Designing a minibinder against a Zoogloea hydrogenase expression/formation protein

The site on this target, a hydrogenase expression/formation protein from Zoogloea, posed a problem of mixed chemistry. Valines, an isoleucine and a tryptophan lay among acidic side chains, next to a helix rich in arginine and lysine. A binder had to cover nonpolar surface while compensating any charged groups that it cut off from water.

Target sequence: MTLQFAPPQSSLDKLDAALRRLVERHGFVRVADAAAFEAGEGFVLLLLTDDPQRSPESLDVAVVLPEALKVLGLPARCFAADSMHSPGLGKRYGVNRYPAVVALRDGAYLGTFSGILDWMPFVTELRRLAEAAPSRPPISIASQDVRSCS

Starting minibinder, 93 residues: MSEEEIIREALRRVREELRRRGIDVDLDPDGEGVTIRRYRGFAIVDISTDNPDVEELTVFILRRGGLVSVHIYDVDRPIAAIYLDPEEEEEEQ

Every verdict on binding here came from a predicted score, and the structures too were computed, not measured. Each mutant was made from the best design so far, which I call the template, and was compared with it.

1. Asp50Asn left predicted affinity essentially unchanged. Binder position 50 sat in a loop, and neither aspartate nor asparagine made a lasting contact with the target, so the lost charge apparently mattered little. Elsewhere, the binder's Glu56 came to rest against target Lys14, with no evident benefit. The starting design remained the template.

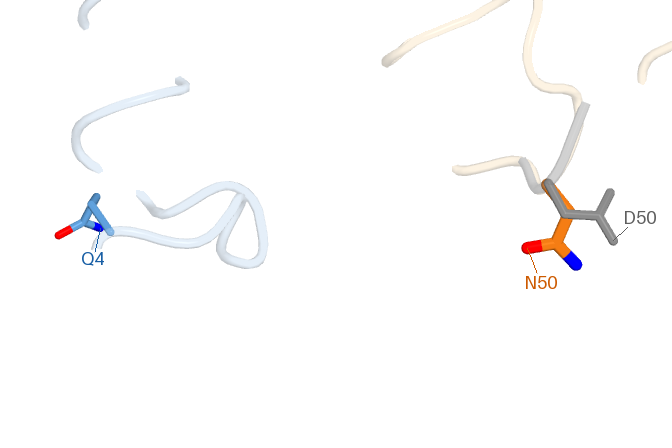
Asp50Asn is shown with target Gln4, with the old side chain in gray, the new one in orange and the target's residue in blue. Only one of the repeated predictions is pictured each time, with dashes for its possible hydrogen bonds; the text goes by what most predictions agree on, which may be fewer bonds.

2. Phe60Tyr was far inferior by the score and was dropped. From the binder's third strand, Phe60 had lain against target Val63, Val64 and Glu67, whereas the mutant could not be placed on the target with confidence. Tyrosine adds only a hydroxyl, so a plausible reading is that this spot had no room for it, or no hydrogen-bond partner to repay its burial.

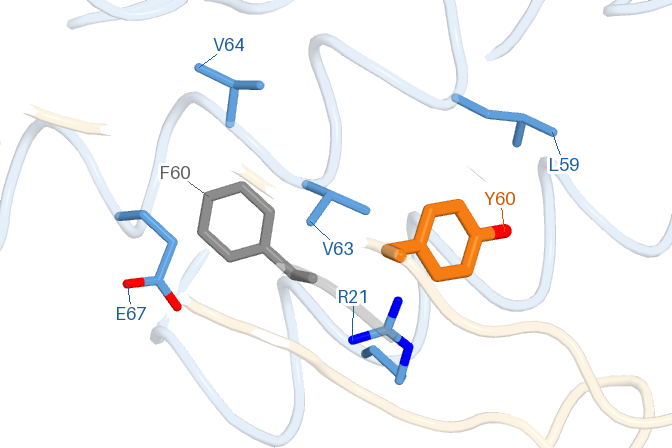
Phe60Tyr is shown with target Arg21, Leu59, Val63, Val64 and Glu67.

3. With Arg40Phe, computed binding went down sharply. This binder loop arginine had rested against target Asp118 and used its backbone to hydrogen-bond to Asp118 and to the backbone of target Trp119. The mutant gave no reliable complex. Phenylalanine could in principle make the same backbone bonds, which suggests that the side chain mattered too, perhaps as a flexible, positive neighbour for the aspartate. Arg40 stayed.

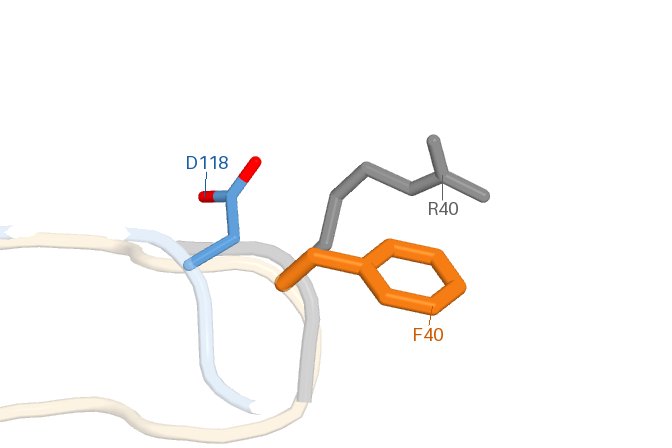
Arg40Phe, laid onto the template's pose, is shown beside target Asp118.

4. Asp50Thr was about as likely to bind as the template, by the model, and was not kept. Threonine formed no persistent target contact from this binder loop, just like aspartate and asparagine. With a charged, an amide and a branched side chain all faring alike, the position seemed to lie outside the working interface.

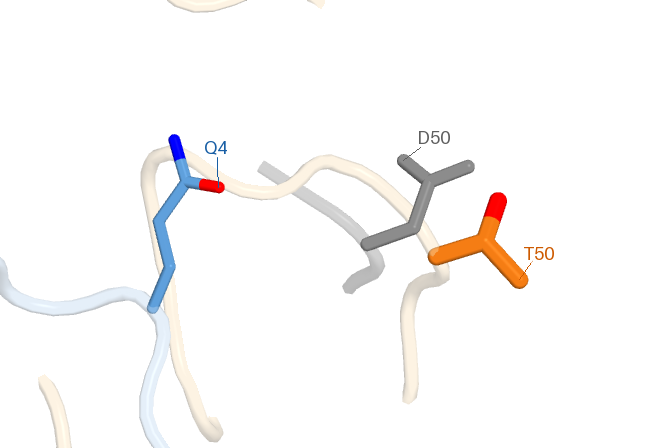
Asp50Thr is shown with target Gln4.

5. Tyr39Met decreased predicted affinity by a wide margin. Tyr39, on the binder's first strand, had done two jobs, hydrogen-bonding to target Asp60 and lying against both Asp60 and Ile116. With methionine, the binder's placement became uncertain. A flexible thioether offers nonpolar surface but neither a flat ring nor a hydrogen-bond donor, and either loss could have been responsible. The template kept its tyrosine.

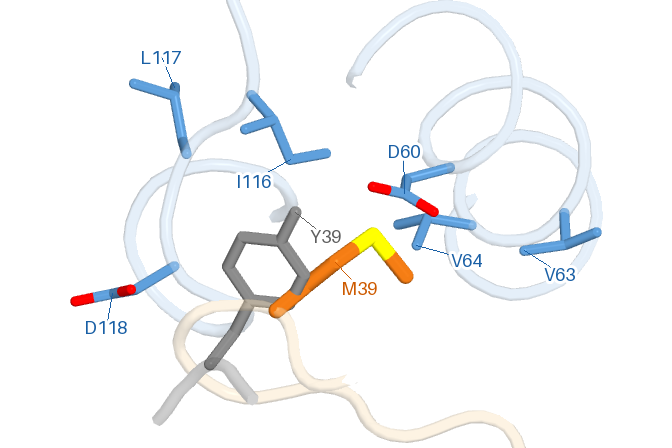
Tyr39Met is shown with target Asp60, Val63, Val64, Ile116, Leu117 and Asp118.

6. Glu55Gln made the design much less likely to bind, by the model, and was discarded. The binder's loop glutamate had hydrogen-bonded to target Gln9, and the mutant had no dependable bound arrangement. Glutamine can also form hydrogen bonds, so that contact does not explain so large a drop. The negative charge may have helped near the target's basic helix.

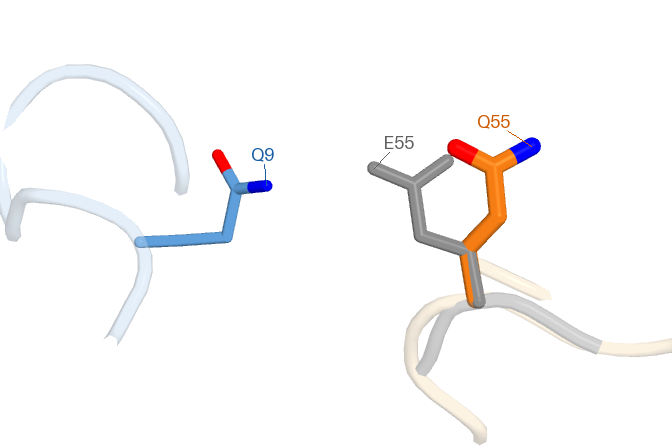
Glu55Gln, superimposed on the template's pose, is shown with target Gln9.

7. Leu62Ile proved inferior by the score, so leucine was retained. At this position on the binder's third strand, both isomers touched target Trp119, leaving no lost contact to account for the result. Isoleucine branches closer to the backbone, and it may have fitted the face of the indole less well.

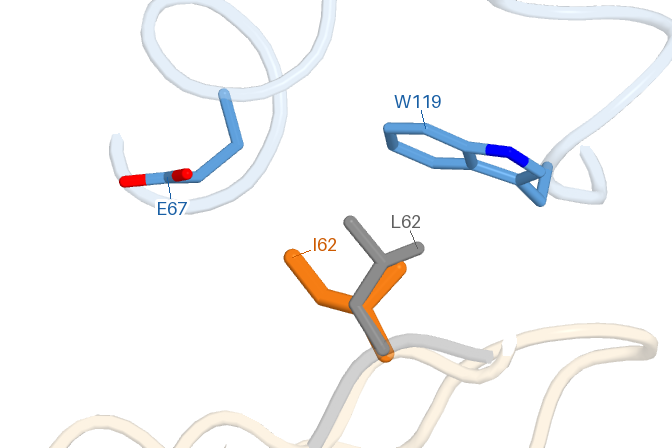
Leu62Ile is shown with target Glu67 and Trp119.

8. With Val75Ala, predicted affinity increased. The binder's loop valine had leaned on target Ala17 while its backbone hydrogen-bonded to target Arg21. Alanine gave up the first contact and kept the second. Elsewhere, binder Glu55 gained a salt bridge with target Arg20, and binder Glu56 settled against target Lys14. The smaller side chain may have let the neighbouring loops sit more comfortably on the basic helix. This mutant became the template.

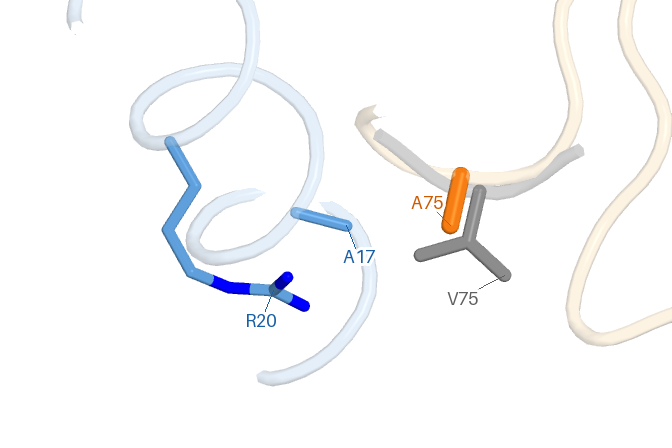
Val75Ala is shown with target Ala17 and Arg20.

9. Tyr39Leu sent computed binding far below that of the new template and was rejected. The binder's tyrosine had still been hydrogen-bonded to target Asp60 and in contact with Asp60 and Ile116, but leucine yielded no trustworthy complex. Taken with the methionine result, this suggests that hydrophobic bulk alone was not enough here. Neither mutant separated the value of the ring from that of its hydroxyl.

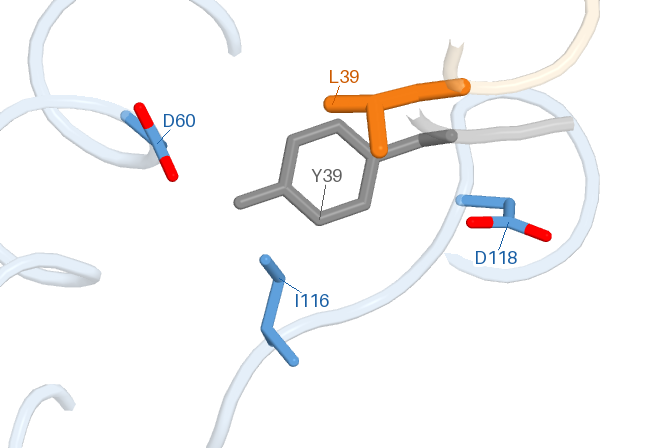
Tyr39Leu is shown with target Asp60, Ile116 and Asp118.

10. Leu62Tyr was greatly inferior by the score and was set aside. Where the binder's leucine had rested on target Trp119, the tyrosine mutant found no convincing way to dock. An aromatic partner for a tryptophan can be favorable, but this one was probably too long or too polar for the space. Along with isoleucine, it pointed to a preference for leucine's particular shape.

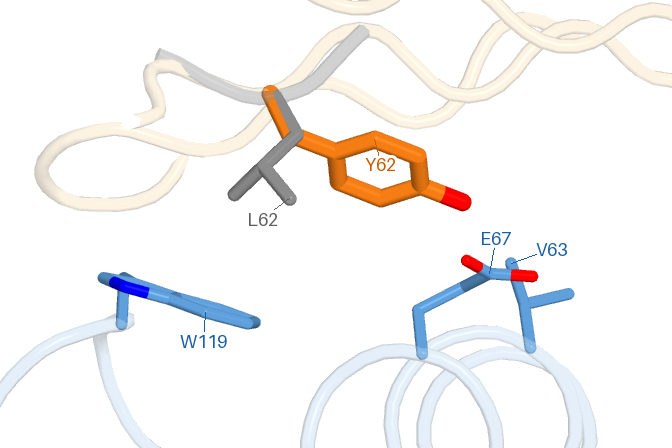
Leu62Tyr, laid onto the template's pose, is shown with target Val63, Glu67 and Trp119.

11. After Gly41Glu, predicted affinity decreased steeply. The binder's loop glycine had only grazed target Trp119. Glutamate touched target Asp118, Trp119 and Met120, made a backbone hydrogen bond to Asp118, and hydrogen-bonded to the backbones of Trp119 and Met120. However, it also brought its negative charge close to Asp118. Meanwhile, binder Arg40 lost its packing against Asp118 and its backbone bond with Trp119, and binder Phe42 lost contact with Trp119. Repulsion and disturbed neighbours probably outweighed the new interactions, and glycine stayed.

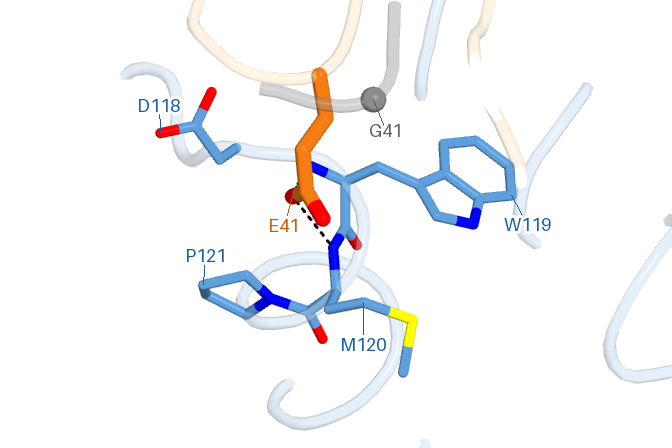
Gly41Glu is shown with target Asp118, Trp119, Met120 and Pro121.

12. The Tyr73His mutant was far less likely to bind, by the model, and went no further. Tyr73, on the binder's fourth strand, had lain against target Arg21, and with histidine no bound position could be assigned with confidence. A broad, electron-rich ring suits an arginine side chain, and the smaller, more polar imidazole was presumably a poor substitute.

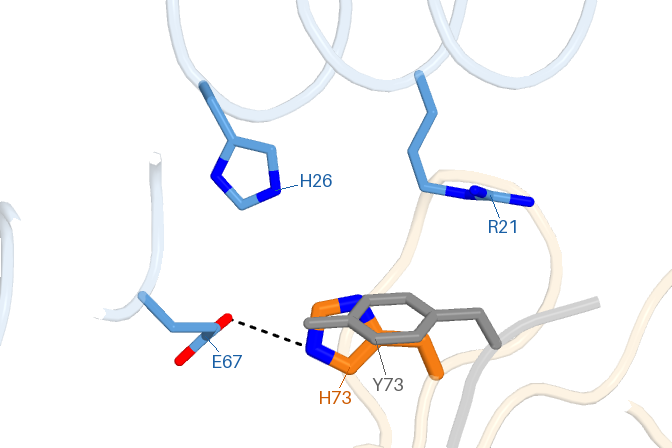
Tyr73His is shown with target Arg21, His26 and Glu67.

13. Asp76Arg drove computed binding down heavily. The binder's loop aspartate had contacted target Arg20 and Arg21 and formed a salt bridge with Arg20, although it also lay near the like-charged target Glu24. The mutant's placement was unreliable. Reversing the charge would remove the bridge and put a cation beside both arginines, which likely cost more than any attraction to Glu24 could return. Asp76 was kept.

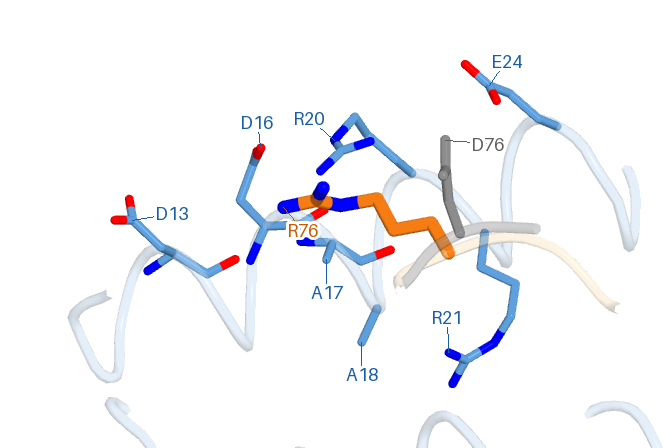
Asp76Arg, superimposed on the template's pose, is shown with target residues including Ala17, Arg20, Arg21 and Glu24.

14. Phe60Thr brought a large decrease in predicted affinity and was not adopted. The binder's ring had covered target Val63, Val64 and Glu67, whereas the threonine mutant had no well-defined complex. Threonine generally suits a strand, but it is short and partly polar, and it probably could not reach across the target's valines.

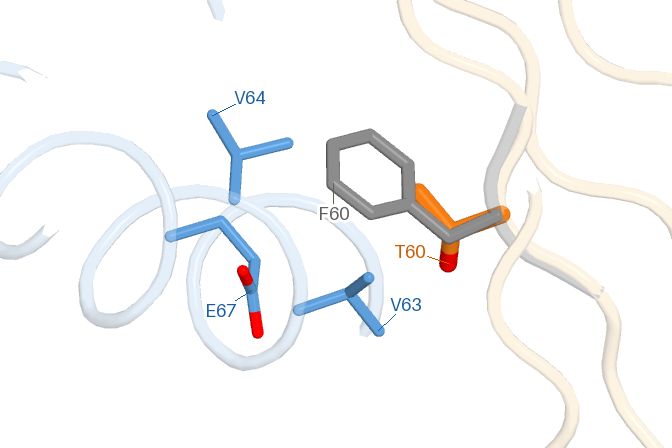
Phe60Thr is shown with target Val63, Val64 and Glu67.

15. Phe60Leu was inferior to the template by the score, though less severely than the tyrosine and threonine mutants had been. The binder's leucine still met target Val63 and Glu67 but no longer reached Val64. The series suggests that a wholly nonpolar side chain preserved the binding mode, while phenylalanine covered the patch best. The template was unchanged.

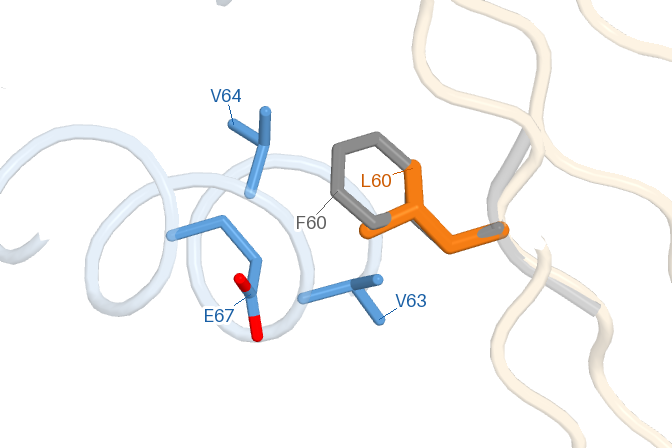
Phe60Leu is shown with target Val63, Val64 and Glu67.

16. With Glu56Phe, computed binding went up sharply. The binder's loop glutamate had rested only on target Lys14, whereas phenylalanine spread across target Gln9, Lys14 and Ala17. Binder Asp76 also gained contact with Ala17, while binder Glu55 lost its salt bridge with target Arg20. Lysine and glutamine carry methylene groups below their polar tips, and together with alanine these probably offered a nonpolar shelf for the ring. This mutant, which also carried Val75Ala, became the template.

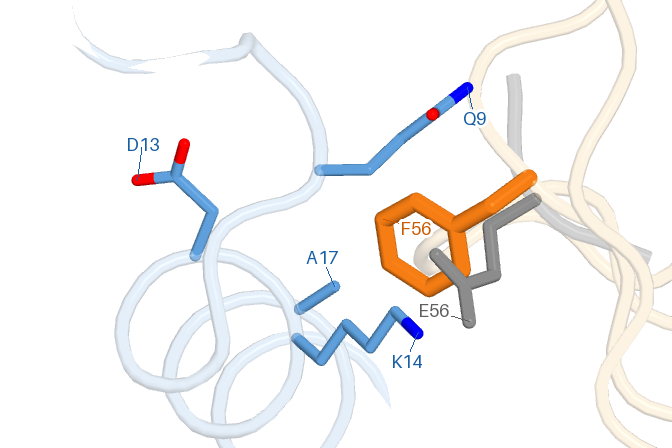
Glu56Phe is shown with target Gln9, Asp13, Lys14 and Ala17.

17. Arg64Ile came out about level with the template by the score and was not carried forward. On the binder's third strand, arginine had touched target Val71, and isoleucine touched target Trp119 instead. Binder Arg40 also lost a salt bridge that it made with target Asp118 in the template. The gain and the losses may have roughly cancelled, or each may have been small.

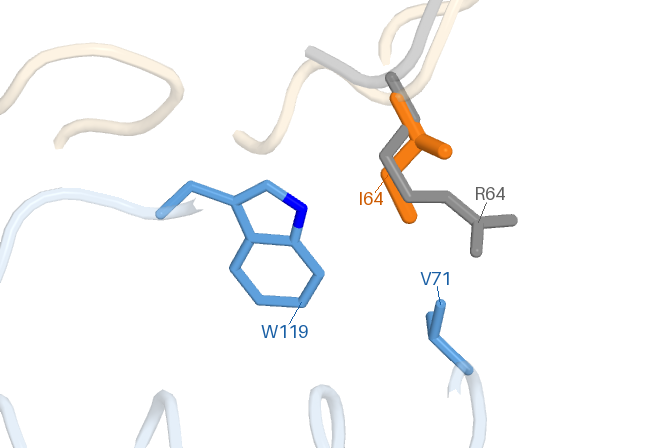
Arg64Ile is shown with target Val71 and Trp119.

18. Asp46His made no appreciable difference to predicted affinity, and the template stayed as it was. Aspartate on the binder's second strand had scarcely reached target Leu59, while histidine lay against it. The added contact may have been too peripheral to matter.

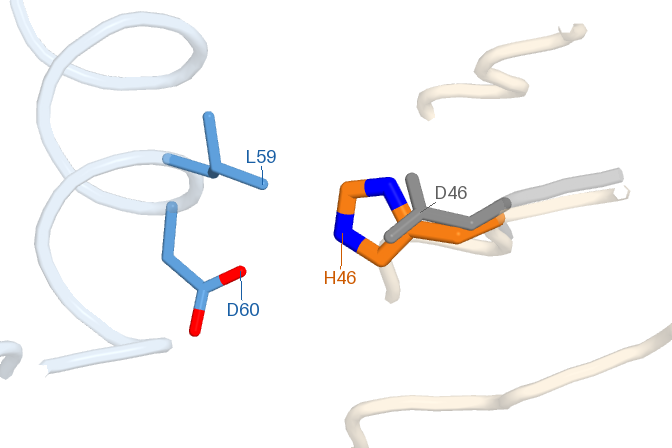
Asp46His is shown with target Leu59 and Asp60.

The best design overall was mutant 16, carrying Val75Ala and Glu56Phe. It was far superior to the starting design by the score, and its interface was predicted with confidence.

Final sequence: MSEEEIIREALRRVREELRRRGIDVDLDPDGEGVTIRRYRGFAIVDISTDNPDVEFLTVFILRRGGLVSVHIYDADRPIAAIYLDPEEEEEEQ

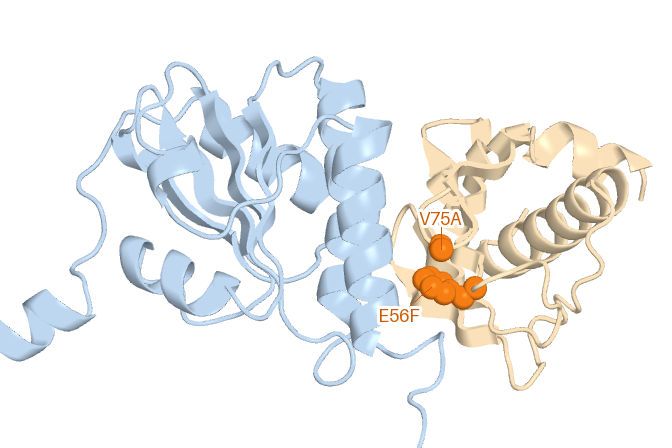
The whole final complex is shown with the target in pale blue, the binder in pale orange and the side chains that differ from the start as orange spheres.

Over the target's nonpolar patch, the predictions favored closely fitted hydrophobic side chains: binder Phe60 on target Val63 and Val64, and binder Leu62 on target Trp119. At the acidic border, they favored binder Tyr39, with a ring and a hydrogen-bond donor for target Asp60, followed by Arg40 and Gly41 against the target loop bearing Asp118. Binder Arg37 formed a salt bridge with target Asp60, and binder Phe42, Ile44 and Pro78 added packing, but these positions were never mutated, so their preferences remain untested.

Along the target's basic helix, the predictions favored a phenylalanine at binder position 56 over target Gln9, Lys14 and Ala17, a small alanine at binder position 75, binder Tyr73 against target Arg21, and an acidic binder Asp76 beside target Arg20. Glutamate was strongly preferred to glutamine at binder position 55 in the starting design, although it had no steady contact in the final complex. Binder positions 46, 50 and 64 tolerated the replacements tried.

The predictions argued against adding polarity or removing bulk at binder position 60, reshaping Leu62, replacing Tyr39 with a plain hydrophobe or Tyr73 with histidine, and trading Arg40 for phenylalanine. They also disfavored placing an acid beside target Asp118 or a base beside target Arg20 and Arg21.